# Minibinder mutations against a Burkholderiales DUF934 domain protein

The starting design is a 64-residue helical minibinder that rests its first and third helices against a DUF934 domain-containing protein from Burkholderiales.

Target sequence: MPEASHPDHLIRAGRLQADDARLFTPEADGPADQTPPDEPGWLVTLATWKAAAATLRARRHPVGVQLPPDARLDELTGPDGELDRAALSFIAIEFPVYTDGRGYSLAQLLRRRYGWDGELRAVGDVMIDTIHYQARVGFDSFLVKPGHDPQRALAAFRTFSVHYQHTYPAPLAA

Starting binder: SGDDEEEEKEIEKLKKLIMSLFAELRKRGKNNERIEKIRKAFFKAKSFDELFDIFLELLEELNK

The predicted pose of the binder on its target:
Amino acid sequence: MPEASHPDHLIRAGRLQADDARLFTPEADGPADQTPPDEPGWLVTLATWKAAAATLRARRHPVGVQLPPDARLDELTGPDGELDRAALSFIAIEFPVYTDGRGYSLAQLLRRRYGWDGELRAVGDVMIDTIHYQARVGFDSFLVKPGHDPQRALAAFRTFSVHYQHTYPAPLAA
Amino acid sequence: SGDDEEEEKEIEKLKKLIMSLFAELRKRGKNNERIEKIRKAFFKAKSFDELFDIFLELLEELNK
């Protein structure tokens, strides 16, 4: 089977693994507050979270939420101004281009101001060259862009960390 | 050497990230003496470590 194995592109816990998150895409002609089935592994957009927050918070299985780079984090919080850790399985931040610095700002706000202690995932234009920058601001998983070799991303990250070890964290999963 | 060439590519990508933050600060109307000091330091910086410190300082200013 020629496509039985695509390379695993998710770097998490210092290892490559398959991306088992499924991004929910609402039907264009359906209601705005559509939600995925109540089962593990769903990722919703911030727009879906805003439209359906009460339903999503009541699920048995939490969802991941993908943030655009211009996200307002008060759209993700509940009535108490806090993140709902029980309802969020992880937070993903989209990088539309690898040179966009706004996702780094969101990561720092999430970790420092909102106290997010769950998984924080970089997605989109995630390149081997930028993963260690993202790690240093609080990202702890990285979905490597299709067309790039994730094994080389890990190897390059290790090599760079040796050169600058006073300034680099160990992988967050350890 | 290939390691030197790869490090130069890393520095250039970091510079592009820094320029993206200066653009975002401008878009948000943030301009102060600290930001101008950081901008001057950016144009003098040569090492990855100097540039990464600048990047972190700009994130701090952006998040204020």

Binder helix 1 runs from the target's Asp129 and Tyr133, along the loop holding Tyr98 and Thr99, to Gly101 and Arg102. Helix 3 lays Phe48, Phe52, Phe55 and Leu59 across the target's Tyr133, Arg136, Tyr104 and Ser105.

All structures and binding outcomes here are computed, not measured. Each mutant is built on and compared with the best design so far, called the reference. Mutations are always in the binder.

## 1. Phe52 to Thr

Introduced into the starting design, Phe52 to Thr produces a large loss in predicted binding. The helix 3 phenylalanine lies against the target's Tyr133 and Arg136, whereas threonine only grazes Arg136. A short polar side chain probably cannot cover these flat groups as a ring does.

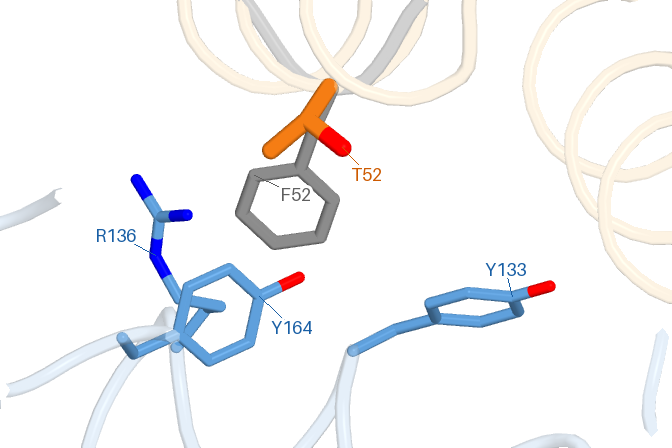
Phe52 to Thr beside target Tyr133 and Arg136, with the old side chain gray, the new one orange and target residues blue. Here and below, any dashes link polar atoms that lie close in one sampled model; some don't hold up in repeat predictions, and the text doesn't count them.

## 2. Leu17 to Val

The binder carrying Leu17 to Val outperforms the reference in predicted binding. This helix 1 position keeps the target's Thr99 and Tyr104 but gives up Tyr133. Binder Phe55 gains target Val137, while binder Glu10 loses both its side-chain hydrogen bond to Tyr133 and its unfavorable closeness to target Asp129. The smaller residue may let the helices settle better. Val17 is carried forward.

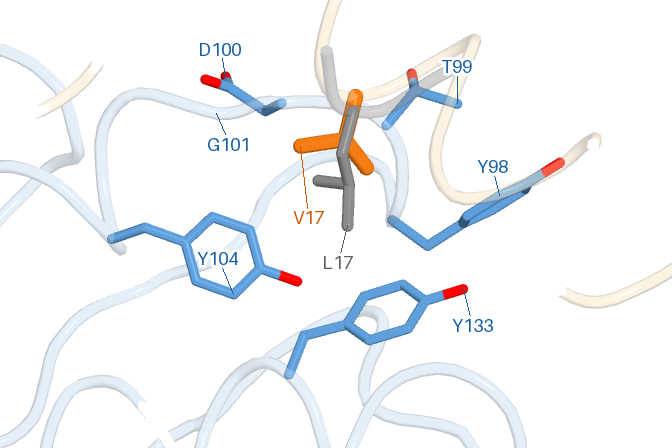
Leu17 to Val among target Thr99, Tyr104 and Tyr133.

## 3. Leu59 to Thr

The Leu59 to Thr form is predicted to grip the target less tightly. Leucine, on helix 3, touches the target's Tyr104, Ser105 and Gln108. Threonine keeps Tyr104 and hydrogen-bonds to Gln108, and binder Glu60 gains a salt bridge to target Arg112. These polar gains apparently do not replace leucine's nonpolar fit.

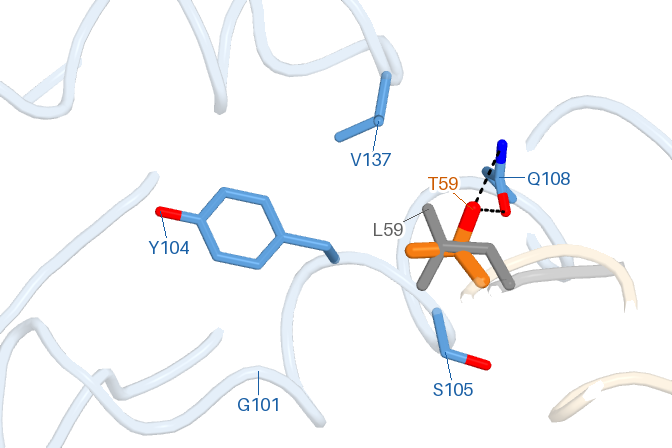
Leu59 to Thr near target Tyr104, Ser105 and Gln108.

## 4. Glu24 to Asp

Changing Glu24 to Asp causes a large drop in computed binding. Both acids sit against the target's Arg102 from helix 1, so the contacts do not explain the result. Aspartate's shorter reach and weaker preference for helices are possible causes.

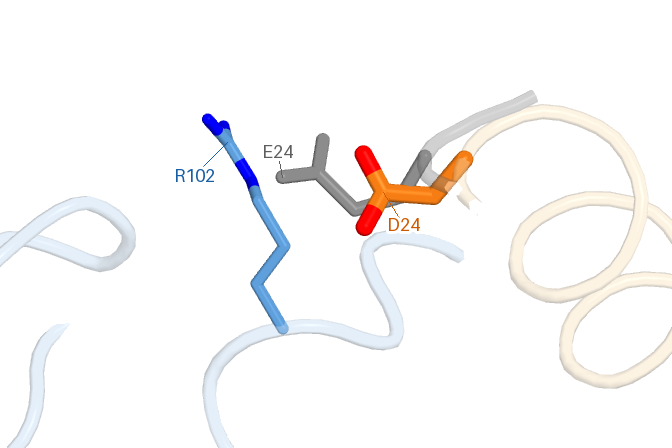
Glu24 to Asp next to target Arg102.

## 5. Glu10 to Phe

The mutant with Glu10 to Phe falls far below the reference in predicted binding. In the reference, the backbone at this helix 1 position hydrogen-bonds to the target's Tyr133. The mutant cannot be placed reliably on the target, so its contacts are unknown and poor fit of the bulky ring is only a guess.

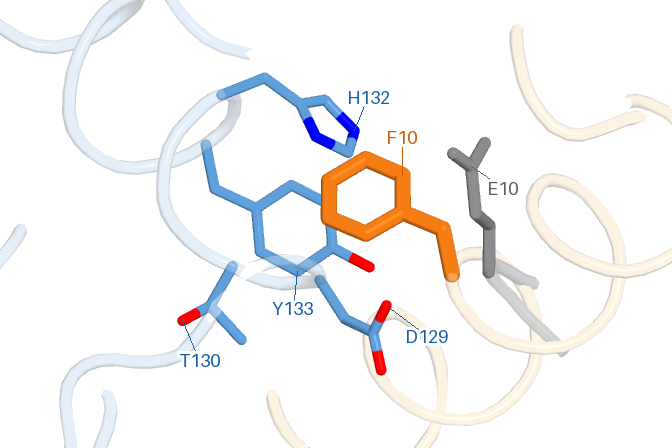
Glu10 to Phe, laid onto the earlier design's pose, near target Asp129 and Tyr133.

## 6. Phe55 to Tyr

The Phe55 to Tyr form is expected to hold the target far less tightly. Phenylalanine nestles against the target's Tyr104 and Val137. Tyrosine instead hydrogen-bonds to the target backbone at Thr99 and Gly101, and the binder adopts a different pose. The added hydroxyl probably has no place in the original nonpolar site.

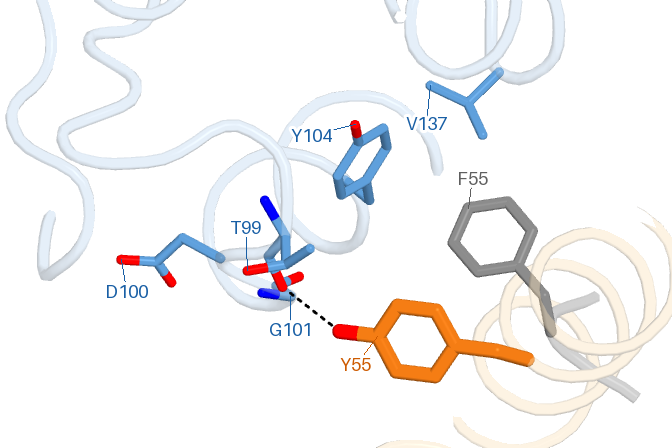
Phe55 to Tyr with target Thr99, Gly101, Tyr104 and Val137.

## 7. Phe48 to Tyr

Placed in the reference, Phe48 to Tyr lowers predicted binding. Phenylalanine, on helix 3, contacts the target's Tyr133. Tyrosine keeps that contact, reaches target His132 and Tyr164, and hydrogen-bonds to His132 and Arg136. The richer contacts do not account for the loss, though the new bonds may not repay the cost of stripping water from polar groups.

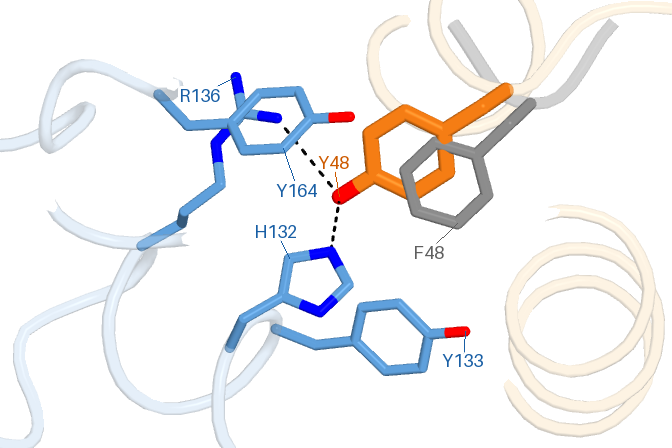
Phe48 to Tyr among target His132, Tyr133, Arg136 and Tyr164.

## 8. Phe55 to Ile

With Phe55 to Ile, the binder underperforms the reference in modelled binding. Isoleucine loses the target's Tyr104 and Val137 and finds no lasting partner. Binder Asn63 also stops resting on target Ser105, and binder Glu10 again approaches the like-charged target Asp129. Isoleucine is nonpolar but seems too short to fill the ring's place.

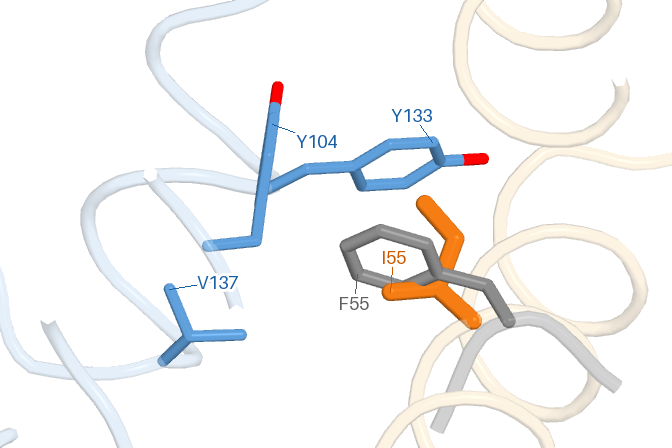
Phe55 to Ile near target Tyr104, Tyr133 and Val137.

## 9. Leu14 to Thr

The Leu14 to Thr form has a much weaker predicted grip. Leucine leans on the target's Tyr133 from helix 1. Threonine also touches it and adds a hydrogen bond, but the pose shifts. Binder Glu6, Glu10 and Val17 pick up target His163, Phe160 and Tyr133 respectively, while binder Lys13 loses its packing on target Tyr98 and Asp129, and Glu10 its backbone bond to Tyr133. A larger nonpolar side chain may be needed to hold this helix in place.

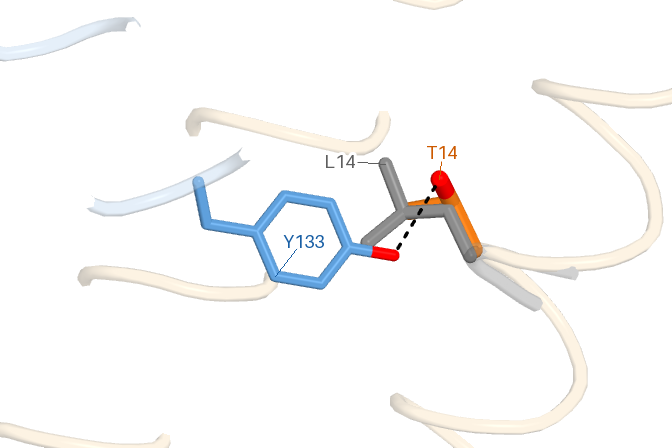
Leu14 to Thr at target Tyr133, with the old binder laid onto the new pose.

## 10. Glu6 to Arg

Introducing Glu6 to Arg yields a gain in predicted binding. The glutamate, early in helix 1, has no stable partner, and arginine merely comes near the target's like-charged Arg152, which does not explain a gain. Removing negative charge in the region of target Asp129 might help. Arg6 joins Val17 in the reference.

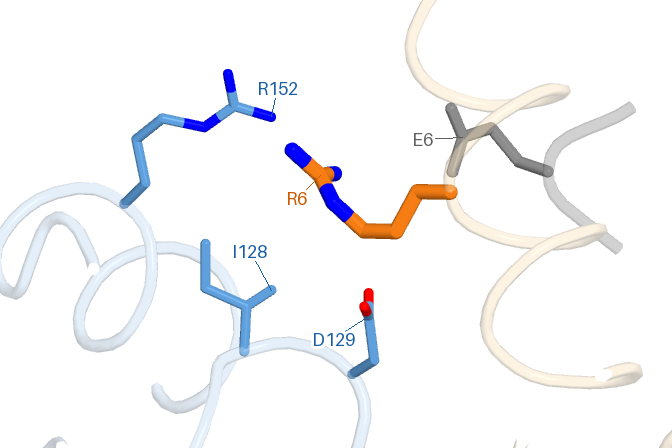
Glu6 to Arg with target Ile128, Asp129 and Arg152.

## 11. Leu59 to Tyr

The binder bearing Leu59 to Tyr is predicted to bind far worse than the reference. Tyrosine keeps the target's Ser105 but trades Tyr104 and Gln108 for Gly101, and the pose moves. Binder Phe52 and Phe55 reach target Tyr104 and Gly101 respectively, and binder Asp53 pairs with target Arg136, but binder Glu10 and Lys13 lose the same contacts as with Thr14. The ring is probably too large for this site.

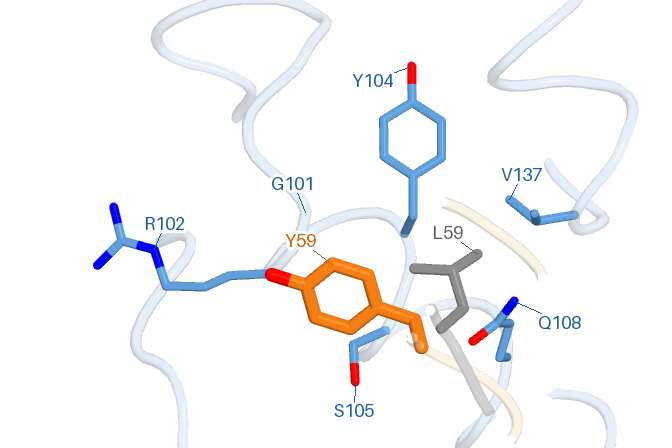
Leu59 to Tyr near target Gly101, Tyr104, Ser105 and Gln108.

## 12. Leu62 to Asn

The Leu62 to Asn form grips less tightly in the prediction. Leucine, near the end of helix 3, only brushes the target's Ser105. Asparagine hydrogen-bonds to it, while binder Asn63 switches its side-chain bond from Ser105 to target Gln108 and binder Glu60 pairs with target Arg112. The bond to Ser105 thus just changes hands, and losing leucine may weaken the helix.

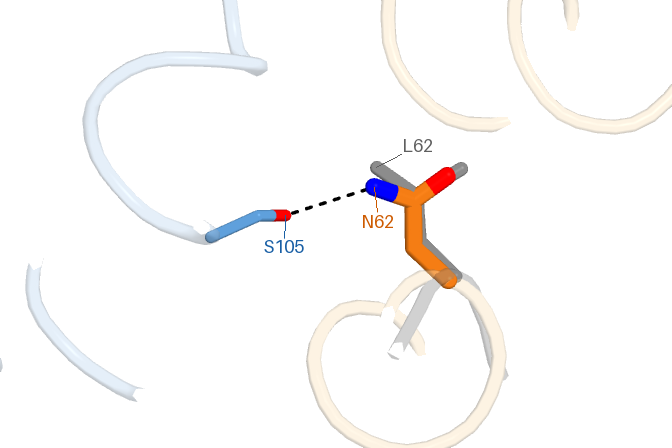
Leu62 to Asn beside target Ser105.

## 13. Phe52 to Gln

Mutating Phe52 to Gln reduces computed binding. The ring's packing on the target's Tyr133 and Arg136 gives way to faint contact with Arg136 and Tyr164. Binder Phe55, Leu56 and Asn63 gain target Tyr133, Arg136 and Gln108 respectively, while binder Phe48 loses target His132. As with threonine, a polar side chain seems a poor substitute for the aromatic face.

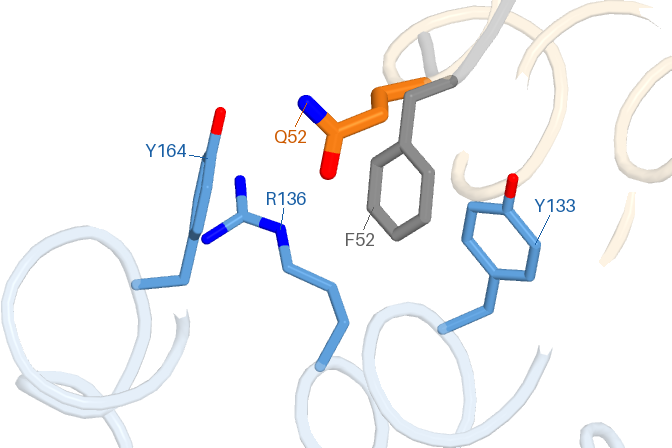
Phe52 to Gln near target Tyr133, Arg136 and Tyr164.

## 14. Glu10 to Gln

The mutant carrying Glu10 to Gln surpasses the reference in predicted binding. In the current reference, glutamate lies against the target's Asp129, acid beside acid. Glutamine preserves that contact and the backbone hydrogen bond to target Tyr133 without the charge. Relief of repulsion at nearly the same size is the likely benefit. Gln10 is kept alongside Arg6 and Val17.

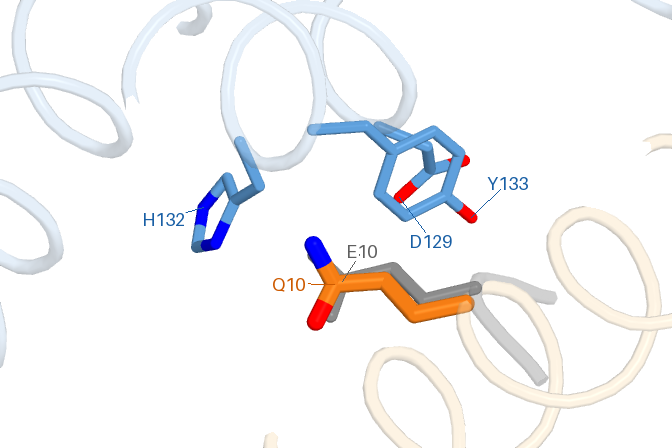
Glu10 to Gln with target Asp129, His132 and Tyr133.

## 15. Phe48 to Tyr, with Arg6 and Gln10 present

On this reference, the Phe48 to Tyr form is predicted to grip about as tightly. Tyrosine retains the target's Tyr133 and adds Tyr164, without the hydrogen bonds seen in mutant 7. The hydroxyl's effect appears to depend on the background, but it helps in neither case, and Phe48 stays.

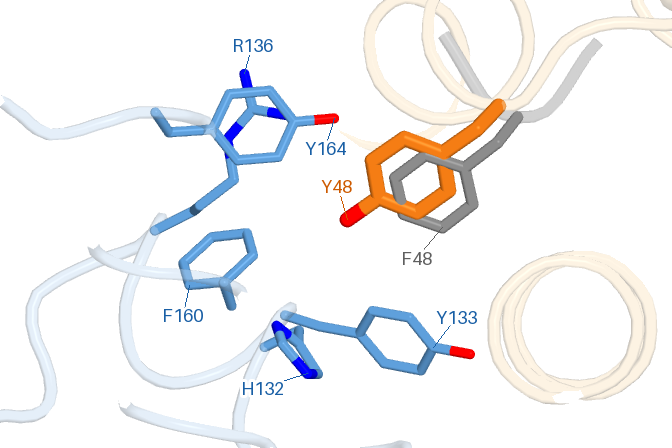
Phe48 to Tyr near target Tyr133 and Tyr164.

## 16. Leu14 to Met

Introduced into the reference, Leu14 to Met leaves predicted binding essentially unchanged. Methionine still lies on the target's Tyr133. The backbone bond from position 14 to that tyrosine is lost, but binder Gln10 gains packing and a side-chain bond to it. Unlike threonine, methionine probably supplies enough nonpolar bulk. Leu14 is retained.

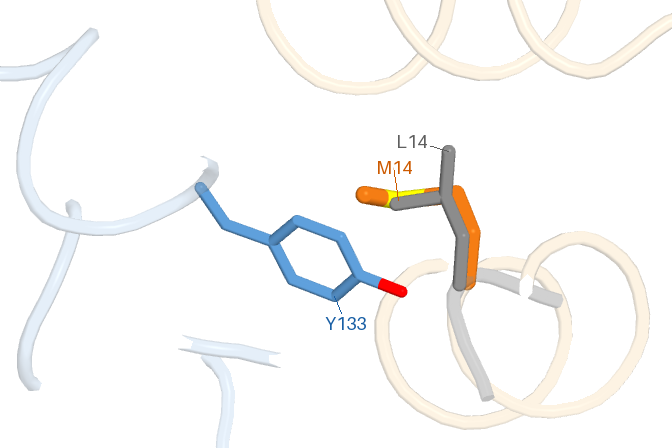
Leu14 to Met against target Tyr133.

## The best design and what the target favors

The best design is mutant 14, combining Glu6 to Arg, Glu10 to Gln and Leu17 to Val. It is predicted to bind far better than the start, with a confidently modelled interface.

Final binder: SGDDEREEKQIEKLKKVIMSLFAELRKRGKNNERIEKIRKAFFKAKSFDELFDIFLELLEELNK

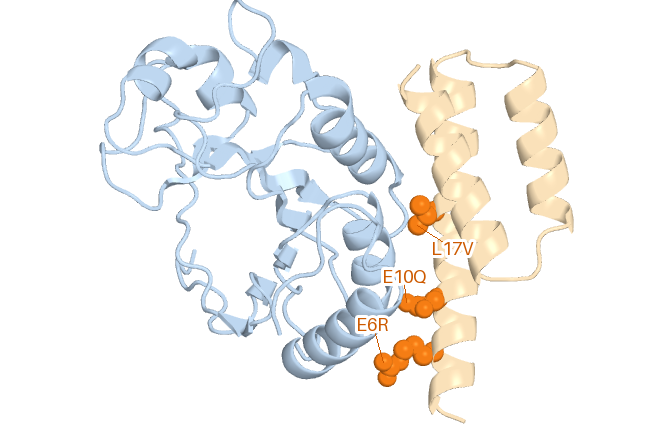
The final complex, with the target pale blue, the binder pale orange and side chains that differ from the start as orange spheres.

The predictions favor well-fitted nonpolar side chains over the target's Tyr104, Tyr133, Arg136 and Val137. On the binder, that means phenylalanine at 52 and 55, leucine at 59, leucine or methionine at 14, and the smaller valine at 17. Tyrosine at 48 is at best equal to phenylalanine.

At the edges, they favor neutral glutamine at binder position 10 beside target Asp129, arginine over glutamate at 6, glutamate over aspartate at 24, and leucine over asparagine at 62. Binder Lys13 forms a salt bridge with Asp129, and binder Ser20 and Asn63 hydrogen-bond to the target's Thr99 and Gly101 backbone and to Ser105 respectively, though none of these is tested by mutation.

The predictions argue against an acid beside target Asp129, bulky rings at binder positions 10 and 59, and a hydroxyl on the ring at 55. They also disfavor trading nonpolar packing for polar contacts, since mutants here repeatedly gain hydrogen bonds while losing predicted binding.